A binder for this site has a mixed surface to match: leucines, valines and a proline lie among aspartates, glutamines and an arginine, spread over loops and short stretches of helix. Oily groups favor burial, while polar ones need partners to replace the water they lose. The target is an HNH nuclease domain-containing protein from the Sinorhizobium/Ensifer group, and the binder is a nanobody.

Target sequence: MRHYNGRCVVSNFAVAEVLEAAHIVPFSEDTQLRDDPRNGLLLRRDLHSLFDALMLSIHHKTGQLHVAPVLDNSPYSKLKGKVIRHFADRQLLKTHFQVFANKWSMEL

Starting nanobody: QVQLVESGGGLVQAGGSLRLSCGASGTIDLVIRMGWYRQASGKQRELVASINVLRRPDYADSVKGRFTISRDNAKNTVYLQMNSLKPEDTAVYYCKAIVINELEEYDYWGQGTQVTVSS

Co-folded model of the target and the binder:
Amino acid sequence: MRHYNGRCVVSNFAVAEVLEAAHIVPFSEDTQLRDDPRNGLLLRRDLHSLFDALMLSIHHKTGQLHVAPVLDNSPYSKLKGKVIRHFADRQLLKTHFQVFANKWSMEL
Amino acid sequence: QVQLVESGGGLVQAGGSLRLSCGASGTIDLVIRMGWYRQASGKQRELVASINVLRRPDYADSVKGRFTISRDNAKNTVYLQMNSLKPEDTAVYYCKAIVINELEEYDYWGQGTQVTVSS
Repeated sequence: MRHYNGRCVVSNFAVAEVLEAAHIVPFSEDTQLRDDPRNGLLLRRDLHSLFDALMLSIHHKTGQLHVAPVLDNSPYSKLKGKVIRHFADRQLLKTHFQVFANKWSMEL
Repeated sequence: QVQLVESGGGLVQAGGSLRLSCGASGTIDLVIRMGWYRQASGKQRELVASINVLRRPDYADSVKGRFTISRDNAKNTVYLQMNSLKPEDTAVYYCKAIVINELEEYDYWGQGTQVTVSS
């Protein structure tokens, strides 16, 4: 939360009760990786759930938010292409994005 | 399948240095942690040093200040620089990697490389 000024990186919501620290990659028992802000994003709960479900992802080079095609008829489709400011490590985002893109047969 | 290949072991006199390398190959989305464990004859395998994908290292107390772990993320390779070696450092050194594929974790071990430090 401290690195993100208490705001969701996608929606800019600042209501702490609905914000969660999302992990970009699994960390097993690695507390250093669990606690490192470069493996985390501050997200509103619904967006966190979608991120974990590989229905949202952030491109590691452009910072652009990608939204799965299954959400095209939802309010979430309006988030497509938004450039996300983050402190996440680009290699971790790349890993999440590659799995996301493969799941939905999208261009890498 | 992921394979770990260790190299750099051997025989050295006390006070000497060795550099171990371990490369991970195969189907790998990400290596989140790599490290070295050692097993002396008749003893349990123990952690020597490990380093995560964000380059944060962890060392056993017995090697702090003498051993340095580093990694090359592009090559999925970990290195252990071992300085000021002691006979007590004699062991088989095993590489371990924790790999992410499809955002699932998998553990892999190398076959081991012998390090012998003569007095």

Every structure and outcome here comes from computation, and none from measurement. Residues are numbered sequentially along each chain, not by an antibody scheme. Each round makes one or more swaps in the template, the best nanobody so far, and is judged against it.

Problem: Binder L103, in CDR3, rests against target L54 and V99. Is binding impaired by L103M?

Solution: Not at all; predicted binding is enhanced, and M103 joins the template. Methionine keeps those neighbors and adds target V25 and H96. Its longer, flexible chain probably fills this largely nonpolar patch more fully.

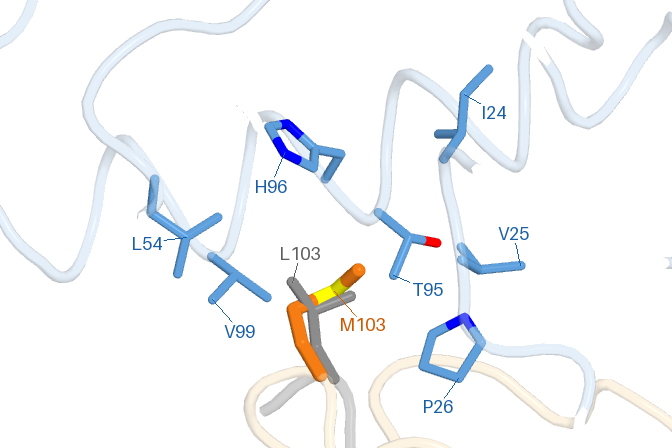
L103M near target V25, L54, H96 and V99, with the old side chain gray, the new one orange and target residues blue. Throughout, dashed lines are the polar contacts of just the one model drawn; the discussion ignores those that don't recur across predictions.

Problem: In CDR3, I100 lies against target P26, while E105 touches P26 and hydrogen-bonds to target S28, including its backbone. Does I100L/E105G improve complementarity at the interface?

Solution: No, predicted binding is about unchanged, and the template stays. L100 adds target V25, while G105 gives up the hydrogen bonds. The effects might cancel, or both might be small.

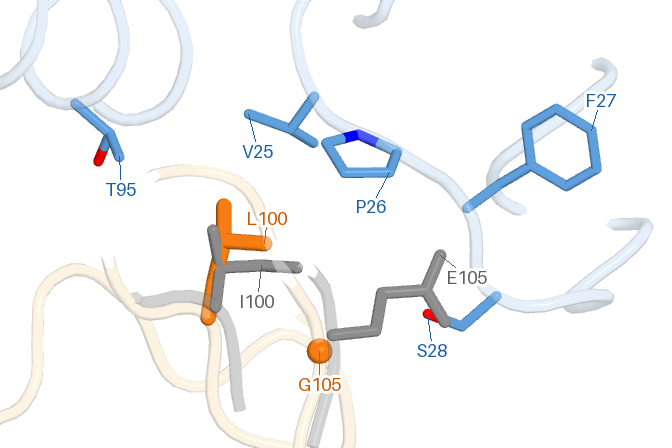
I100L/E105G beside target V25, P26, F27 and S28.

Problem: Taken alone, E105G removes the glutamate that engages target P26 and S28. Is its effect on affinity positive, negative, or null?

Solution: Essentially null in the prediction, so E105 remains. Glycine only grazes S28, and binder M103 picks up P26. The lost hydrogen bonds may be worth little because water can replace them.

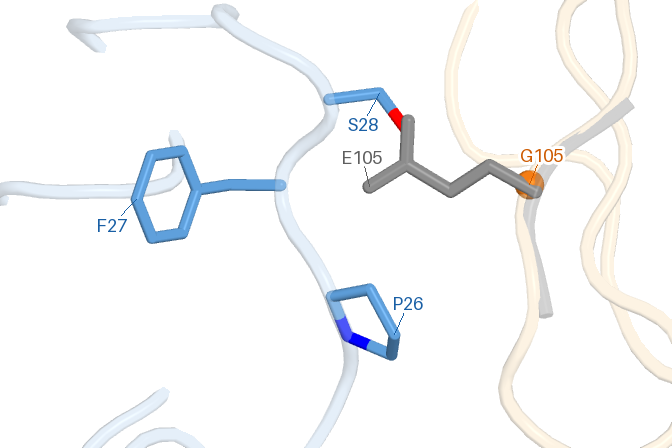
E105G next to target P26, F27 and S28.

Problem: P57, in CDR2, just brushes target Q32. How does P57T change affinity?

Solution: It probably leaves computed affinity about where it was, and the swap is not kept. T57 forms a backbone hydrogen bond to Q32, but that alone seems to count for little.

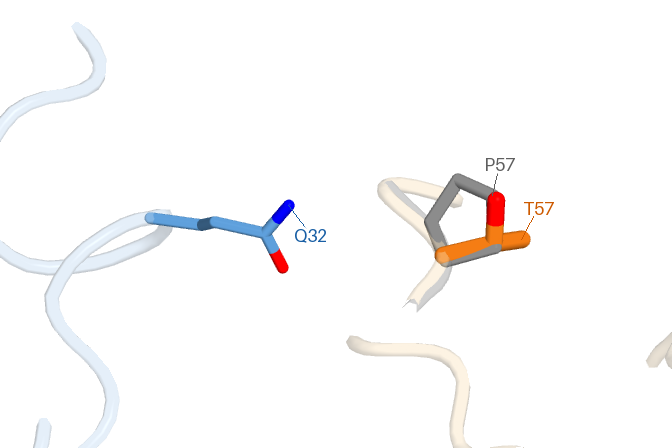
P57T alongside target Q32.

Problem: In CDR1, binder L30 contacts target V25, Q91 and T95, and binder I32 contacts target F27 and L33. Is L30Y/I32L better, worse, or the same as the template?

Solution: Far worse for predicted binding, with no reliable placement on the target. Tyrosine may be too bulky, or leucine's different branching may fit poorly; the pair cannot be separated.

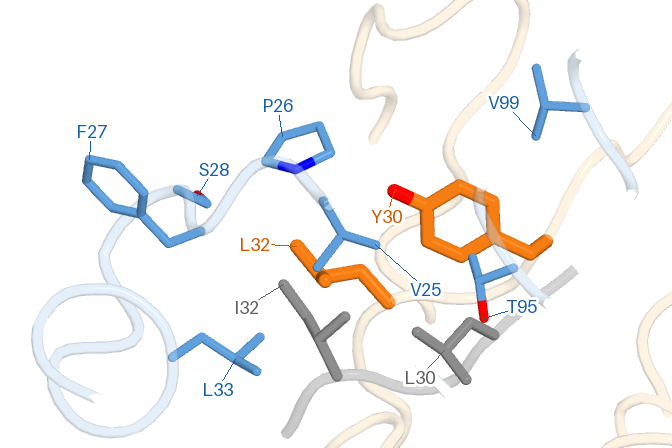
L30Y/I32L among target V25, F27, L33 and T95.

Problem: Binder D58 in CDR2 and N101 in CDR3 make no lasting target contact, while E105 bonds to target S28. Is binding impaired by D58R/N101L/E105G?

Solution: Yes, predicted binding is badly impaired, and the docking becomes uncertain. E105G was tolerated alone, which points to the other swaps or the combination. The contacts offer no explanation.

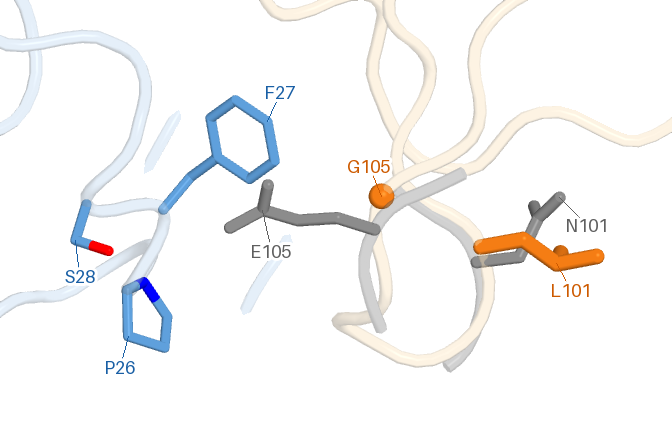
N101L and E105G with target P26, F27 and S28.

Problem: D29, in CDR1, sits at the fringe of target T95 and V99. Does D29N improve complementarity?

Solution: No, modelled binding hardly moves, and D29 stays. Asparagine makes the same faint contacts, suggesting that the charge matters little here.

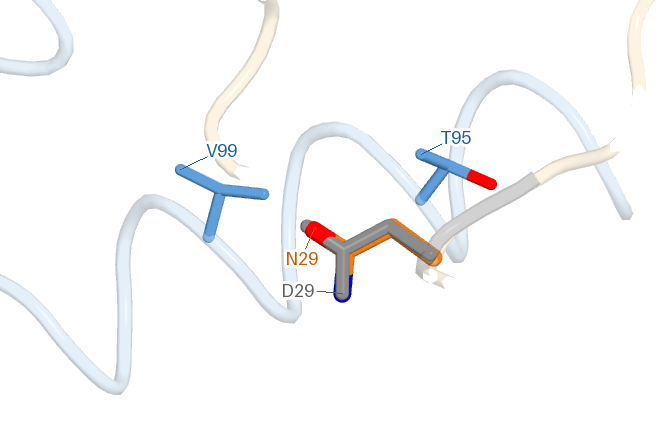
D29N near target T95 and V99.

Problem: Binder L54, in CDR2, nestles among target L33, D36, R38, D89 and L92. Binder L30 meets target V25, Q91 and T95, and I100 meets target P26. Is the effect of L30I/L54R/I100Y positive, negative, or null?

Solution: Strongly negative for predicted affinity, with no trustworthy complex. Arginine might pair with the aspartates, but it also brings a long, positive chain close to target R38. Either companion swap could be responsible too.

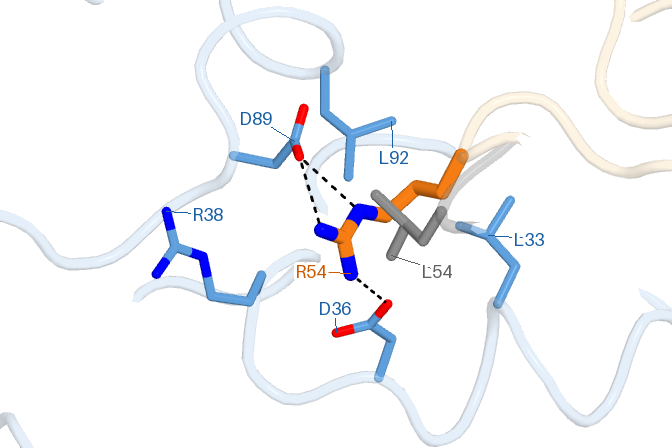
L54R amid target L33, D36, R38, D89 and L92.

Problem: Binder I32 leans on target F27 and L33, V53 in CDR2 leans on target L92, and E102 in CDR3 skims target V99. How does I32W/V53P/E102M change affinity?

Solution: It probably lowers it sharply, and the model settles on no clear arrangement. Tryptophan could crowd the interface and proline could distort CDR2, though no swap is isolated.

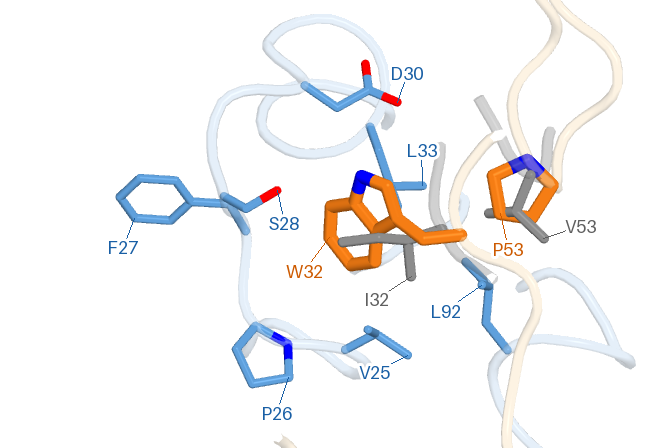
I32W and V53P facing target F27, L33 and L92.

Problem: Binder R56, in CDR2, touches target Q32 and forms a salt bridge with target D36, despite the like charge of nearby R38. Binder L30 and L54 hold the contacts described above. Is L30F/L54Y/R56F better, worse, or the same?

Solution: Much worse in the prediction, which finds no dependable binding mode. Aromatic rings replace both leucines and remove the salt bridge, so crowding and lost charge pairing are both plausible causes.

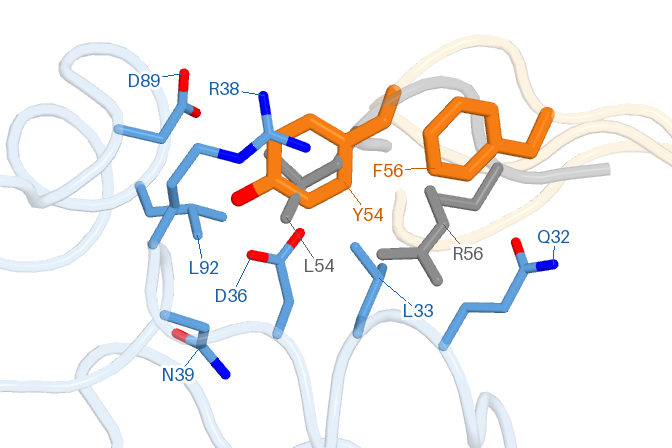
L54Y and R56F with target Q32, L33, D36, R38 and L92.

Problem: N52, in CDR2, lightly touches target D30, Q32 and L33; P57 brushes target Q32, and I100 sits on target P26. Is binding impaired by N52Q/P57K/I100L?

Solution: Yes, severely, by prediction, and the nanobody's position is unresolved. I100L was tolerated earlier, so the CDR2 swaps are likelier causes, perhaps through loop shape. Their slim original contacts do not account for the loss.

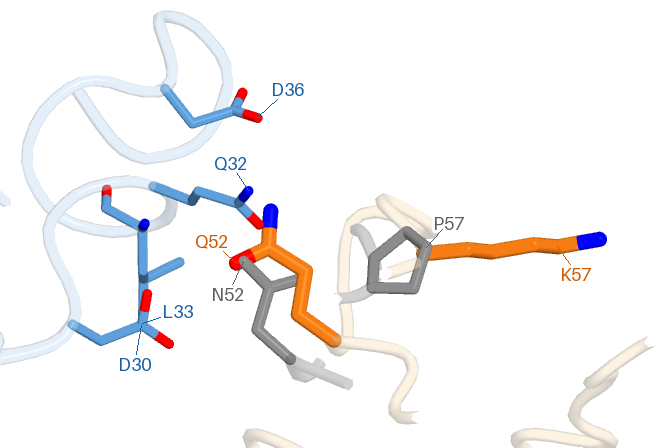
N52Q and P57K near target D30, Q32, L33 and D36.

Problem: Binder P57 grazes target Q32, D58 has no regular partner, and I100 contacts target P26. Does P57T/D58R/I100L improve complementarity?

Solution: Yes, predicted binding improves, and all three enter the template. T57 makes its backbone hydrogen bond to Q32, while R58 lies against Q32 and hydrogen-bonds to target T31. Target V25 gains binder L100 and I32 as neighbors and loses binder L30. Arginine may suit this polar edge, close to target aspartates, but D58R is never tested alone, so the credit belongs to the set. Its tolerance here shifts suspicion toward N101L for the earlier loss.

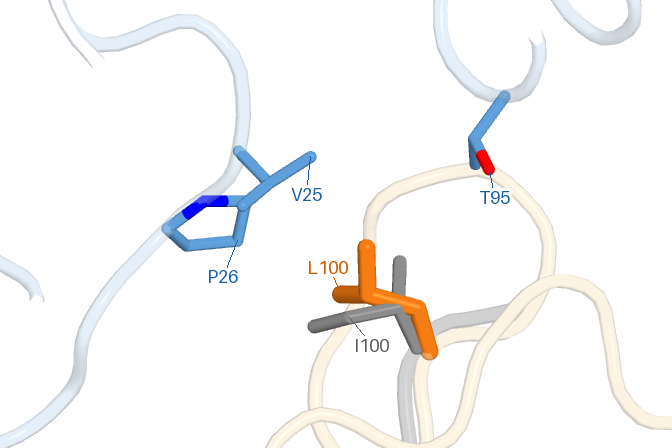
I100L beside target V25, P26 and T95.

Problem: R55, in CDR2, has no consistent target contact, and E102 only skims target V99. Is the effect of R55G/E102G positive, negative, or null?

Solution: Positive for predicted affinity, and both glycines are carried forward. Neither gains a contact, so the contacts leave this unexplained. Glycine may let the loops turn more comfortably.

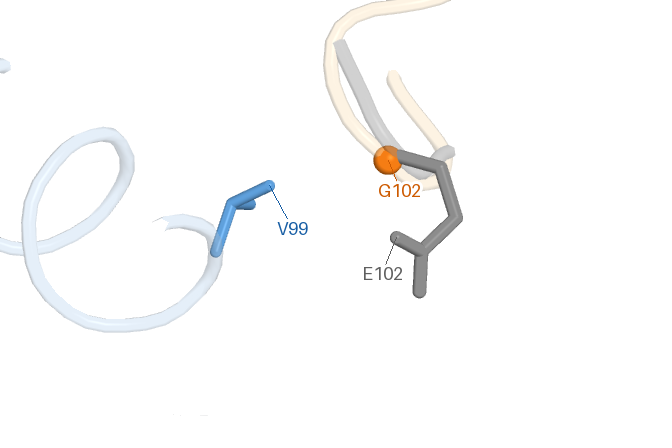
E102G near target V99.

Problem: Binder L54 still sits among target L33, D36, R38, D89 and L92, now with a backbone hydrogen bond to R38. How does L54Y alone change affinity?

Solution: It probably lowers it greatly, leaving no credible modelled complex. This time the loss belongs to one swap. The pocket seems to suit a compact, nonpolar side chain, which would also fit the earlier results with arginine and tyrosine.

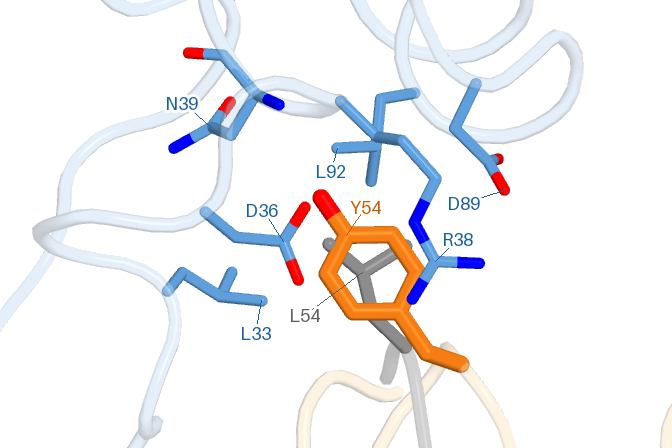
L54Y surrounded by target L33, D36, R38, D89 and L92.

Problem: Binder L30 now rests on target Q91 and T95, L54 occupies its pocket by target L33 and L92, and T57 bonds to target Q32. Is L30N/L54K/T57M better, worse, or the same?

Solution: Far worse for expected binding, with no convincing placement. Lysine is another long, polar-tipped replacement for L54, consistent with a snug pocket, although the other swaps may contribute.

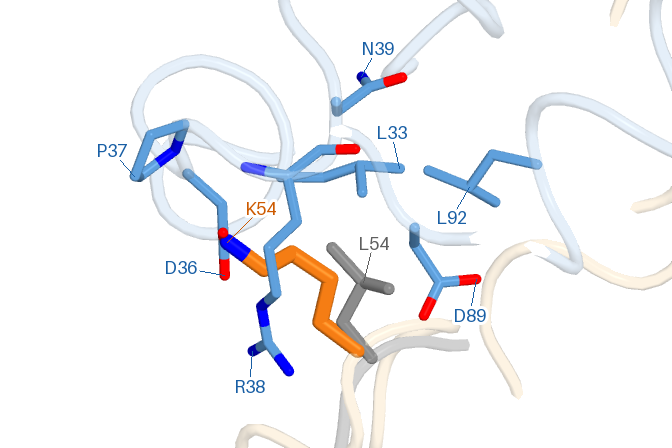
L54K near target L33, D36, R38, D89 and L92, with the variant overlaid on the earlier design's pose.

Problem: Binder N52 lies lightly against target D30, Q32 and L33, T57 bonds to target Q32, and E105 engages target P26 and S28. Is binding impaired by N52Y/T57I/E105F?

Solution: Yes, predicted binding is heavily impaired, and the orientation is left in doubt. Each swap puts a larger, greasier group at a polar position. Since glycine was tolerated at 105, added bulk seems a likelier cause than the lost S28 bonds.

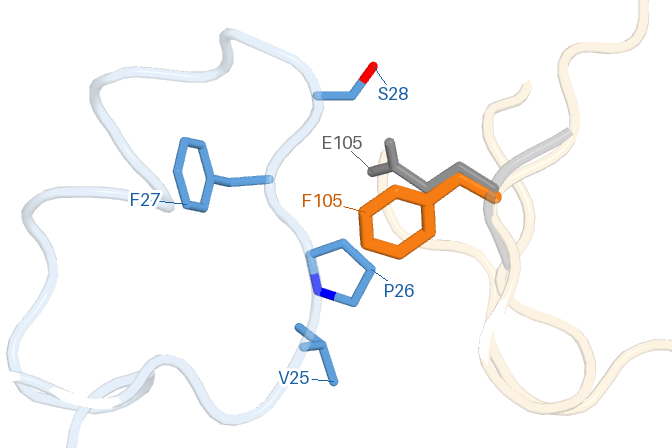
E105F near target V25, P26, F27 and S28, with the variant overlaid on the earlier design's pose.

The best design carries R55G/P57T/D58R/I100L/E102G/L103M. Its predicted binding is far better than the starting nanobody's, with moderate confidence in the modelled interface.

Final nanobody: QVQLVESGGGLVQAGGSLRLSCGASGTIDLVIRMGWYRQASGKQRELVASINVLGRTRYADSVKGRFTISRDNAKNTVYLQMNSLKPEDTAVYYCKAIVLNGMEEYDYWGQGTQVTVSS

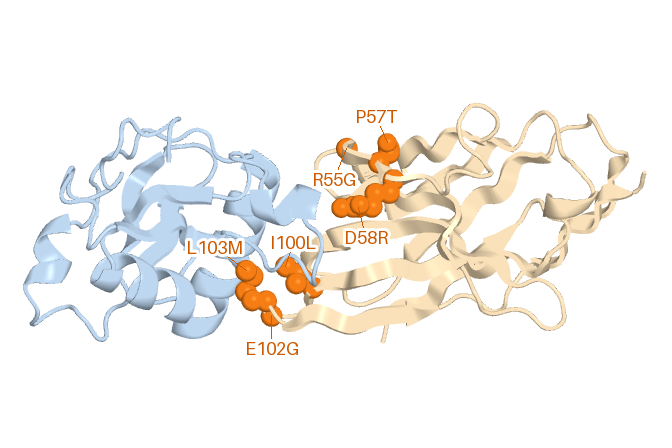
The whole final complex, with the target pale blue, the binder pale orange and side chains that differ from the start as orange spheres.

The predictions favor aliphatic side chains at the heart of this site. That means leucine at binder position 54, between target L33 and L92 with V53 beside it, and flexible methionine at 103, reaching target V25, L54, H96 and V99. Binder L30, I32 and L100 complete the packing. Along the polar edge, the favored design pairs binder R33 with target D30 and R56 with target D36, while T57 and R58 engage target Q32 and T31. Glycines at binder 55 and 102 are favored together, whereas the charge at 29 and the hydrogen bonds from 105 appear dispensable.

The clearest thing to avoid is tyrosine at binder 54. Long charged residues there, aromatics at 30 or 32, and larger residues at 52 also look unfavorable, though those appear only alongside other swaps.